User: An exposed-looking phenylalanine on a strand of lactoylglutathione lyase, from Staphylococcaceae, is met by both chains of this antibody Fv. How do they engage it?

The target: MIDGLESVMLYVDNQEQSVAFWTKDLGFVIKAEDFIFDDYKSVEVAPSLDSETSIVIFDKAFIREAGHEVNLETPSLMFRAGDLDALYADLNNKGIRCGDIVNTPDGRVFNFSDDEENYFAVKEVR

The starting Fv: VH: EVQLVESGGGLVQPGGSLRLSCAASGFTVRTQSVHWVRQAPGKGLEWVASIYHKYGFIYYADSVKGRFTISADTSKNTAYLQMNSLRAEDTAVYYCARGGIESPSSLDYWGQGTLVTVSS VL: DIQMTQSPSSLSASVGDRVTITCRASQSTSSKVAWYQQKPGKAPKLLIYSDDILQSGVPSRFSGSRSGTDFTLTISSLQPEDFATYYCQQATVRSYTFGQGTKVEIK

Co-folded model of the target and the binder:
Amino acid sequence: MIDGLESVMLYVDNQEQSVAFWTKDLGFVIKAEDFIFDDYKSVEVAPSLDSETSIVIFDKAFIREAGHEVNLETPSLMFRAGDLDALYADLNNKGIRCGDIVNTPDGRVFNFSDDEENYFAVKEVR
Amino acid sequence: EVQLVESGGGLVQPGGSLRLSCAASGFTVRTQSVHWVRQAPGKGLEWVASIYHKYGFIYYADSVKGRFTISADTSKNTAYLQMNSLRAEDTAVYYCARGGIESPSSLDYWGQGTLVTVSS
Amino acid sequence: DIQMTQSPSSLSASVGDRVTITCRASQSTSSKVAWYQQKPGKAPKLLIYSDDILQSGVPSRFSGSRSGTDFTLTISSLQPEDFATYYCQQATVRSYTFGQGTKVEIK
């Protein structure tokens, strides 16, 4: 029986920039870094060290070189935040591209993007 | 300390099968890559197969594709090489080796080797 | 696949000599090269990894270098225990390739 989501793989063109986006800009922490082959590595990030689910960042070039046929496109992800207005202001002050805050039946949400035009959603959970 | 110990070598007839084991200690086969390299009598080193268990990557030399299967049992911390349809040219000492932690393109620890002889 | 052509195939030298073994890759690549020593009846032993980094416990008389597709193992002052066969090796994530070996004999 499956009892949780362990991780989501993100495949990126620039791993260093992507790691900086999730850590420096989004406030995530690095949980692990592993060398896969020489200079190629995986970087696991999450909101905190005790987060149940993490994002594992891979370089697209490595995945192509390894010969594995996986979908390299970013999955649709919905994050949670307790104070959406504070997050929205913080990301905008950092120059992160954010869409407008929108009301939905499940509460308020907005989208933001990384440096590679991958889009993510975050919803307010009080 | 890191150790790798091969076993399962022996004499087998052409067309036969044999399974080699590589028992690892001092690291886990789940996280570090394991490789099989063989050396025919009086010859150089020839890479055979690799397993990167953590990532699900498995690769074979062209000379053994379709005949050999590399696998690992993480609960026993052991890698295996299943050799089918054996030929005389498969006669060699078979080593298992670990990919280096910071430079996995290199093989930093090797077992003692196990001899496989394929002859009538 | 990258081919590794090693030269010379054998050499004889005296204790104290500087010995150079060369390995040439068939293609230019950013892949790292490793060097191994193998004595008769023994498993290979890693000497150099990542082109020029000395493996722990290896004497400092061993060194490695790269120039384009040419890779060199140097023994600055040959010792009696250095009698062995030496192999270069390069890899992609999909395959590992060894040179054919260089047998070093002490005069």

Expert: Numbering each chain sequentially, the target's Phe37 touches heavy Tyr52, Pro104 and Ser105 and light Ala91 and Val93. Heavy CDR-H2 also reaches the target's Ile36, Phe58 and the helix around Phe62. Every structure and outcome here is computed, with no binding measured.

User: Taking that Fv as the reference, how does predicted binding shift with heavy P104K and light V93A? Pro104 rests against the target's Ile36 and Phe37, Val93 against Phe37, Phe62, Glu65 and Ala66.

Expert: It shifts downward. Lys104 gains a backbone hydrogen bond to Asp38 but leaves Ile36, and Ala93 loses Phe37 and Glu65. Reduced nonpolar packing may be responsible, at either position.

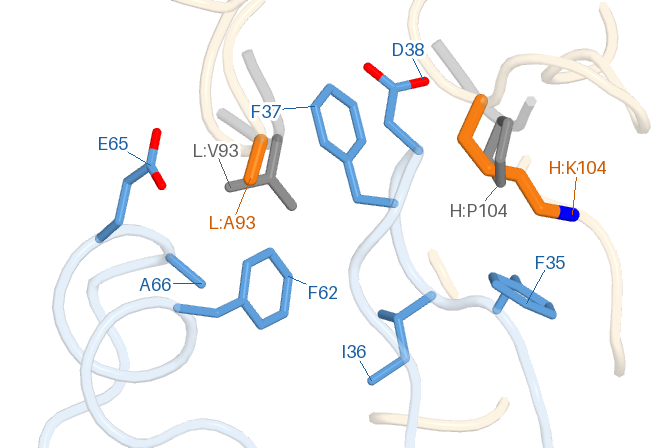
Heavy P104K and light V93A near the target's Phe37 and Phe62, with old side chains gray, new ones orange and target residues blue. Dashes in these pictures mark polar contacts in a single prediction; the text counts only contacts that most of the models share.

User: Is the variant with heavy Y52S and light K32R a stronger or weaker binder in the model? Tyr52 touches the target's Phe37; Lys32 grazes Asp38 and Asp39.

Expert: Neither, about on par, so the reference stands. Ser52 has no stable contact, while Arg32 meets Asp38 and forms a salt bridge with Asp39. A gain could be offsetting a loss.

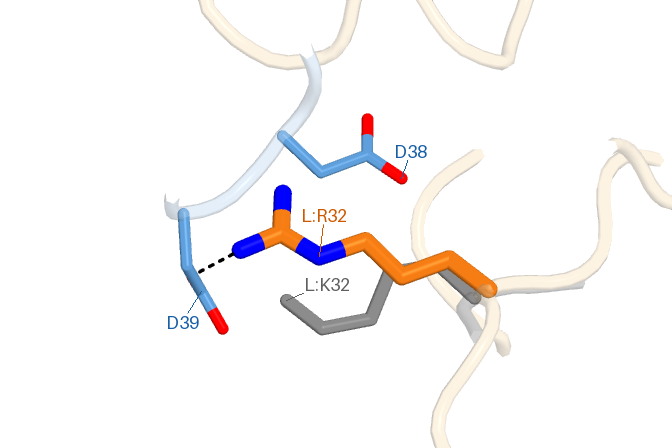
Light K32R beside the target's Asp38 and Asp39.

User: Heavy Tyr59 hydrogen-bonds to the target's His68 and Ala66 backbone. In which direction does heavy Y59I, with light V93L beside Phe37, push predicted binding?

Expert: Downward, and the model cannot place the antibody reliably. Isoleucine cannot make those bonds and leucine may crowd the site, but their effects are inseparable here.

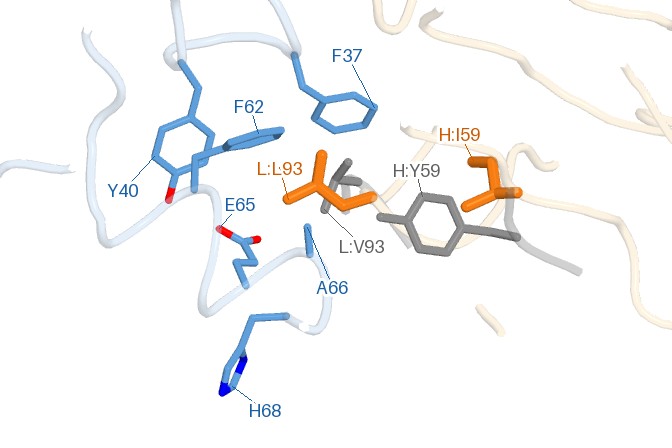
Heavy Y59I and light V93L with the target's Phe37, Ala66 and His68.

User: Light Tyr96 only brushes the target's Phe37. How does predicted binding shift with light Y96S and heavy P104N, replacing the proline on Ile36 and Phe37?

Expert: It shifts downward. Asn104 keeps Phe37 and hydrogen-bonds to the Ile36 backbone; Ser96 makes no lasting contact. Proline's rigidity may be missed, though the light substitution could also matter.

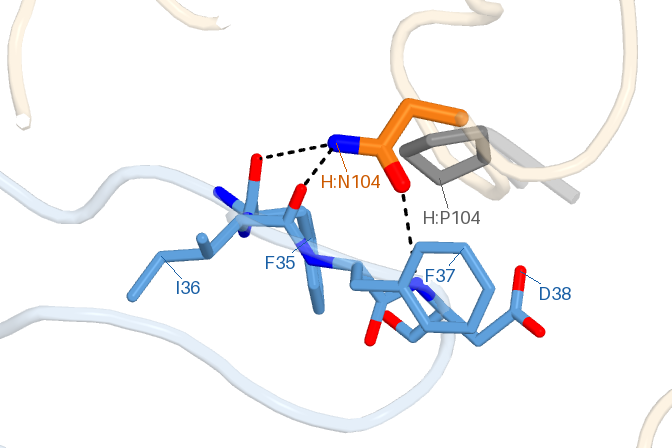
Heavy P104N near the target's Ile36 and Phe37.

User: Is heavy Y52F, at the tyrosine touching the target's Phe37, predicted stronger or weaker?

Expert: Much stronger, and it becomes the reference. Phe52 lies against Ile36. Heavy Lys54 adds a salt bridge to Glu44, heavy Tyr55 reaches Met9, and heavy Thr31 meets Asp34. Removing the hydroxyl plausibly lets the loop settle closer against this hydrophobic surface.

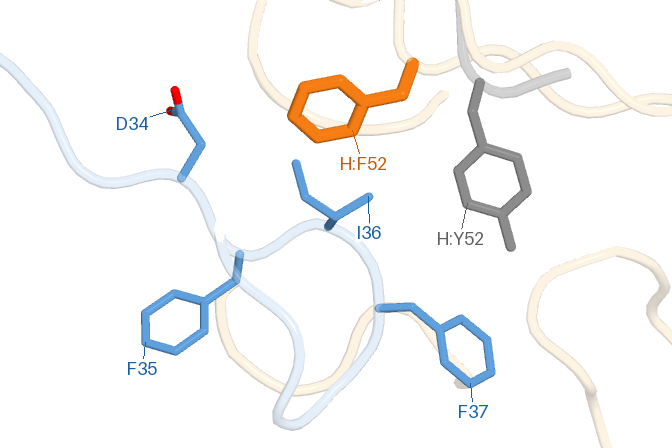
Heavy Y52F beside the target's Ile36 and Phe37.

User: Heavy Ser33 has no regular partner, and light Thr92 skims the target's Phe37. Which way do heavy S33W and light T92S push computed binding?

Expert: Upward, and both join Y52F in the reference. Trp33 hydrogen-bonds to the Ile36 backbone, while Ser92 still skims Phe37. Heavy Phe57 gains Ile63, though heavy Thr31 loses its packing on Asp34 and light Val93 its contact with Tyr40. Tryptophan's reach may help, but neither substitution is tested alone.

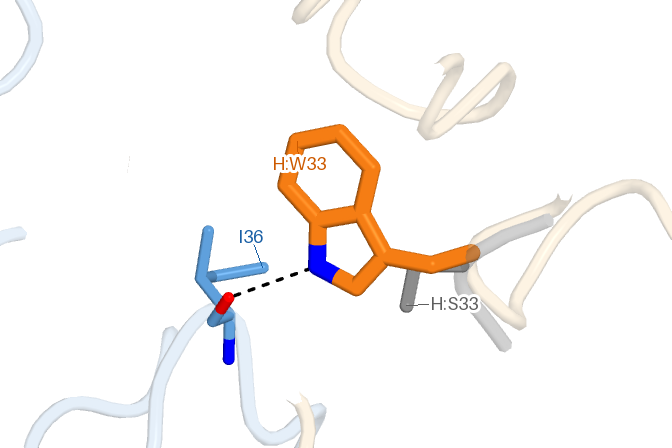
Heavy S33W next to the target's Ile36.

User: How does predicted binding shift with heavy R30Y and F52T? Arg30 grazes the target's Glu6; Phe52 sits against Asp34 and Ile36.

Expert: It shifts downward. Neither new residue holds a contact, and the bridge from heavy Lys54 to Glu44 disappears. Threonine may be too small to seat the loop as phenylalanine does.

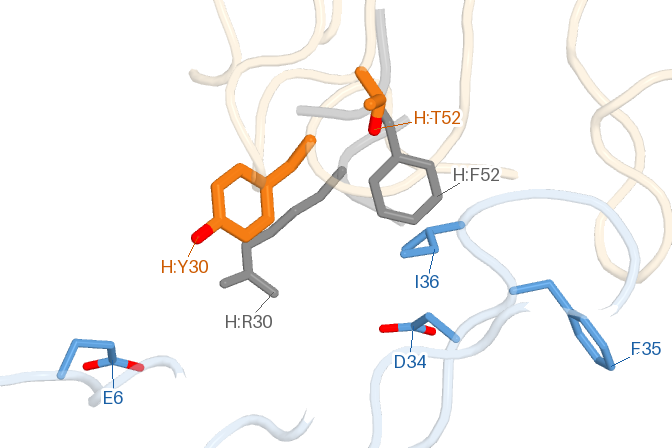
Heavy F52T and R30Y with the target's Glu6, Asp34 and Ile36.

User: Is heavy R30Y alone, at that marginal Glu6 contact, modelled as stronger or weaker?

Expert: Neither, about on par, and it is not kept. Tyr30 has no consistent partner. This points to F52T as the cause of the previous drop.

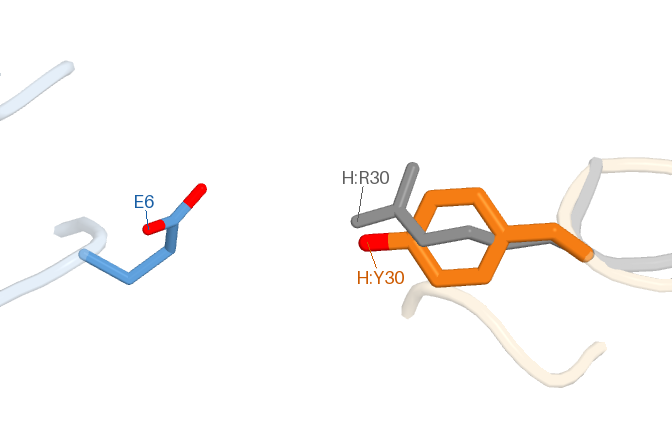
Heavy R30Y near the target's Glu6.

User: Light Ala91 nestles against the target's Phe37. Where does light A91I push predicted binding?

Expert: Downward. Ile91 still touches Phe37, so the contacts don't explain it; space may be tight.

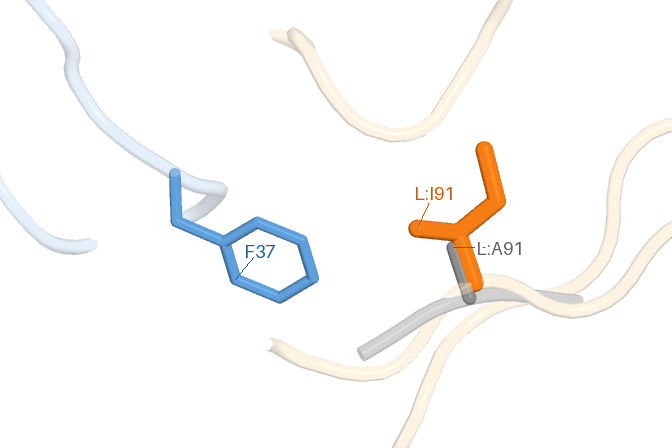
Light A91I against the target's Phe37.

User: Heavy Tyr55 contacts the target's Met9, Ile36, Val56 and Phe58 and hydrogen-bonds to Ser42. Heavy Phe57 contacts Ile36, Phe58, Ile63, Ala66 and His68. How does expected binding shift with Y55E and F57Y?

Expert: It shifts sharply downward, leaving no trustworthy pose. A charge and an extra hydroxyl probably suit this largely nonpolar patch poorly, though their shares are unknown.

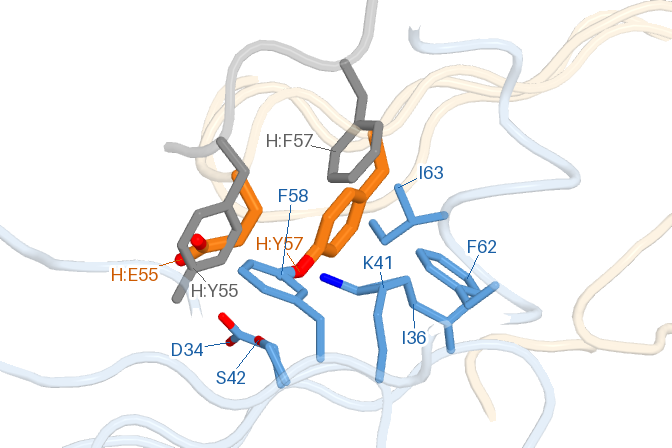
Heavy Y55E and F57Y among the target's Ile36, Ser42, Phe58 and Ile63.

User: Heavy Thr31 and Gly56 just brush the target's Asp34 and His68, respectively. Is the variant with T31V and G56A predicted stronger or weaker?

Expert: Neither, about on par, so the reference is unchanged. Both contacts stay faint, suggesting room for these small changes.

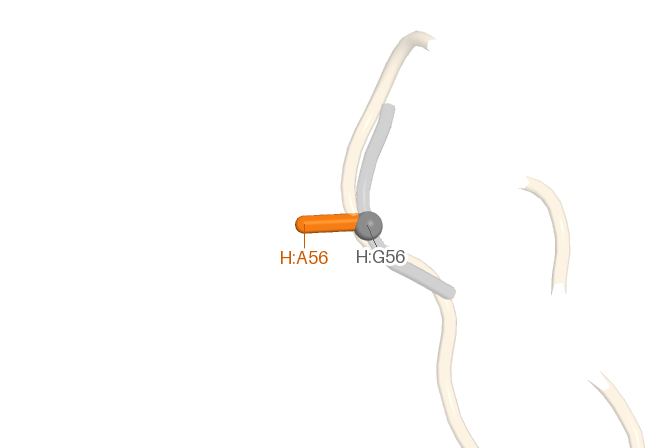
Heavy G56A, with no target residue close enough to draw.

User: Light Arg94 lies along the target's Ala66 and Gly67. In which direction do light R94P and heavy Y55W, at the tyrosine spanning Met9, Ile36 and Phe58, push predicted binding?

Expert: Downward. Trp55 keeps most contacts, including the Ser42 hydrogen bond, but loses Ile36, and Pro94 loses hold of the target. Either loss could account for it.

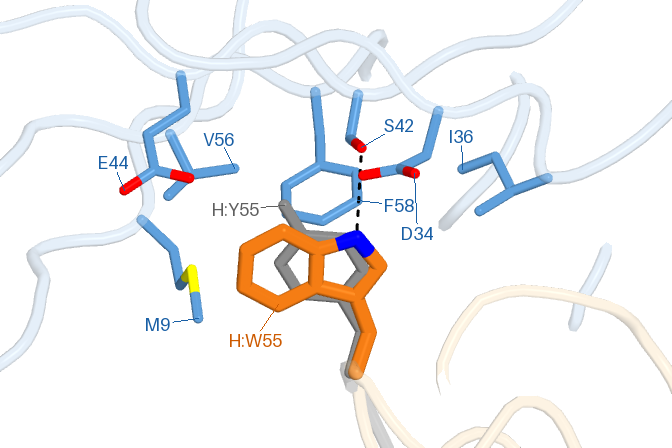
Heavy Y55W among the target's Met9, Ile36, Ser42 and Phe58.

User: How does computed binding shift with light A91L, again at the alanine against the target's Phe37?

Expert: It shifts downward. Leu91 touches Phe37, but heavy Ser105 and light Val93 no longer do, despite gains elsewhere. As with isoleucine, bulk seems to disturb the fit.

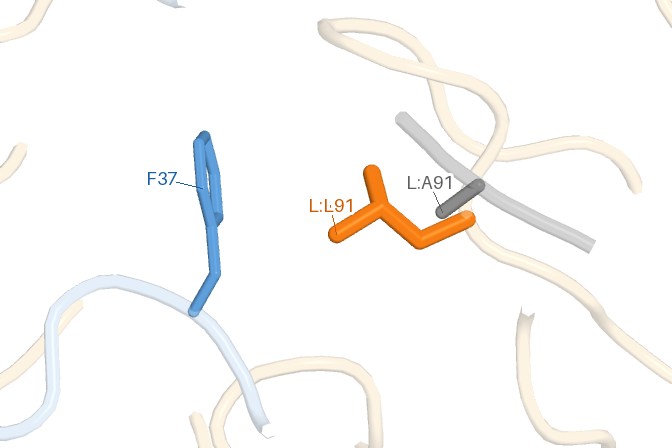
Light A91L against the target's Phe37.

User: Are heavy G56D and F57H predicted stronger or weaker? Gly56 skirts the target's His68; Phe57 spans Ile36, Phe58, Ile63, Ala66 and His68.

Expert: Much weaker, with no dependable placement of the antibody. Histidine may be too polar for that patch, or aspartate may strain the loop.

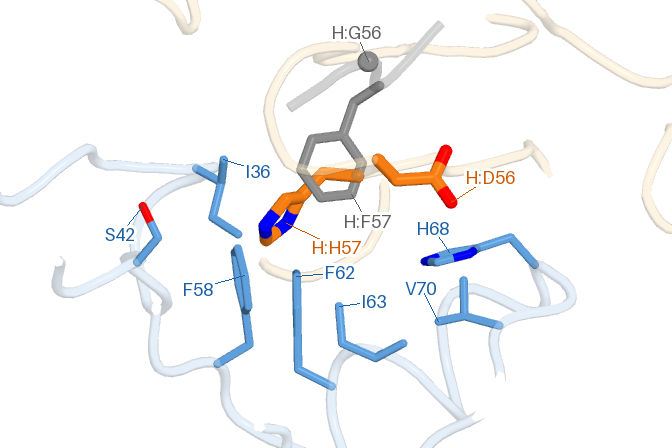
Heavy G56D and F57H near the target's Phe58, Ile63 and His68.

User: Which design comes out best overall?

Expert: The one carrying heavy S33W and Y52F and light T92S, predicted to bind far better than the start, with a confidently modelled interface.

Its sequence: VH: EVQLVESGGGLVQPGGSLRLSCAASGFTVRTQWVHWVRQAPGKGLEWVASIFHKYGFIYYADSVKGRFTISADTSKNTAYLQMNSLRAEDTAVYYCARGGIESPSSLDYWGQGTLVTVSS VL: DIQMTQSPSSLSASVGDRVTITCRASQSTSSKVAWYQQKPGKAPKLLIYSDDILQSGVPSRFSGSRSGTDFTLTISSLQPEDFATYYCQQASVRSYTFGQGTKVEIK

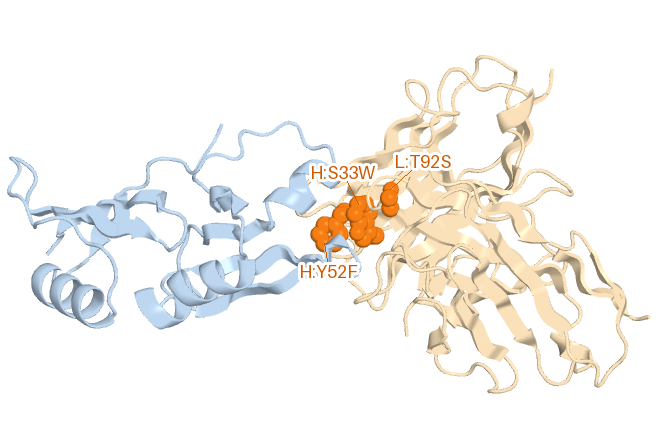
The final complex, target pale blue and binder pale orange, with side chains that differ from the start as orange spheres.

User: What does this target want from a binder?

Expert: The predictions favor aromatic side chains over the target's Ile36 and Phe58 patch: phenylalanine at heavy 52, the clearest single gain, with heavy Tyr55 and Phe57. Around the target's Phe37 they favor compact nonpolar residues: heavy Pro104 and light Ala91 and Val93.

Polar contacts complete the modelled interface. Heavy Lys54 pairs with Asp34 and Glu44, heavy Ser105 bonds to Asp38, and heavy Trp33 and Tyr59 bond to the backbone of Ile36 and Ala66.

The predictions disfavor bulk at light 91 and threonine in place of heavy Phe52. They also discourage added polarity or charge across heavy 55 to 57, although that evidence comes only from paired substitutions.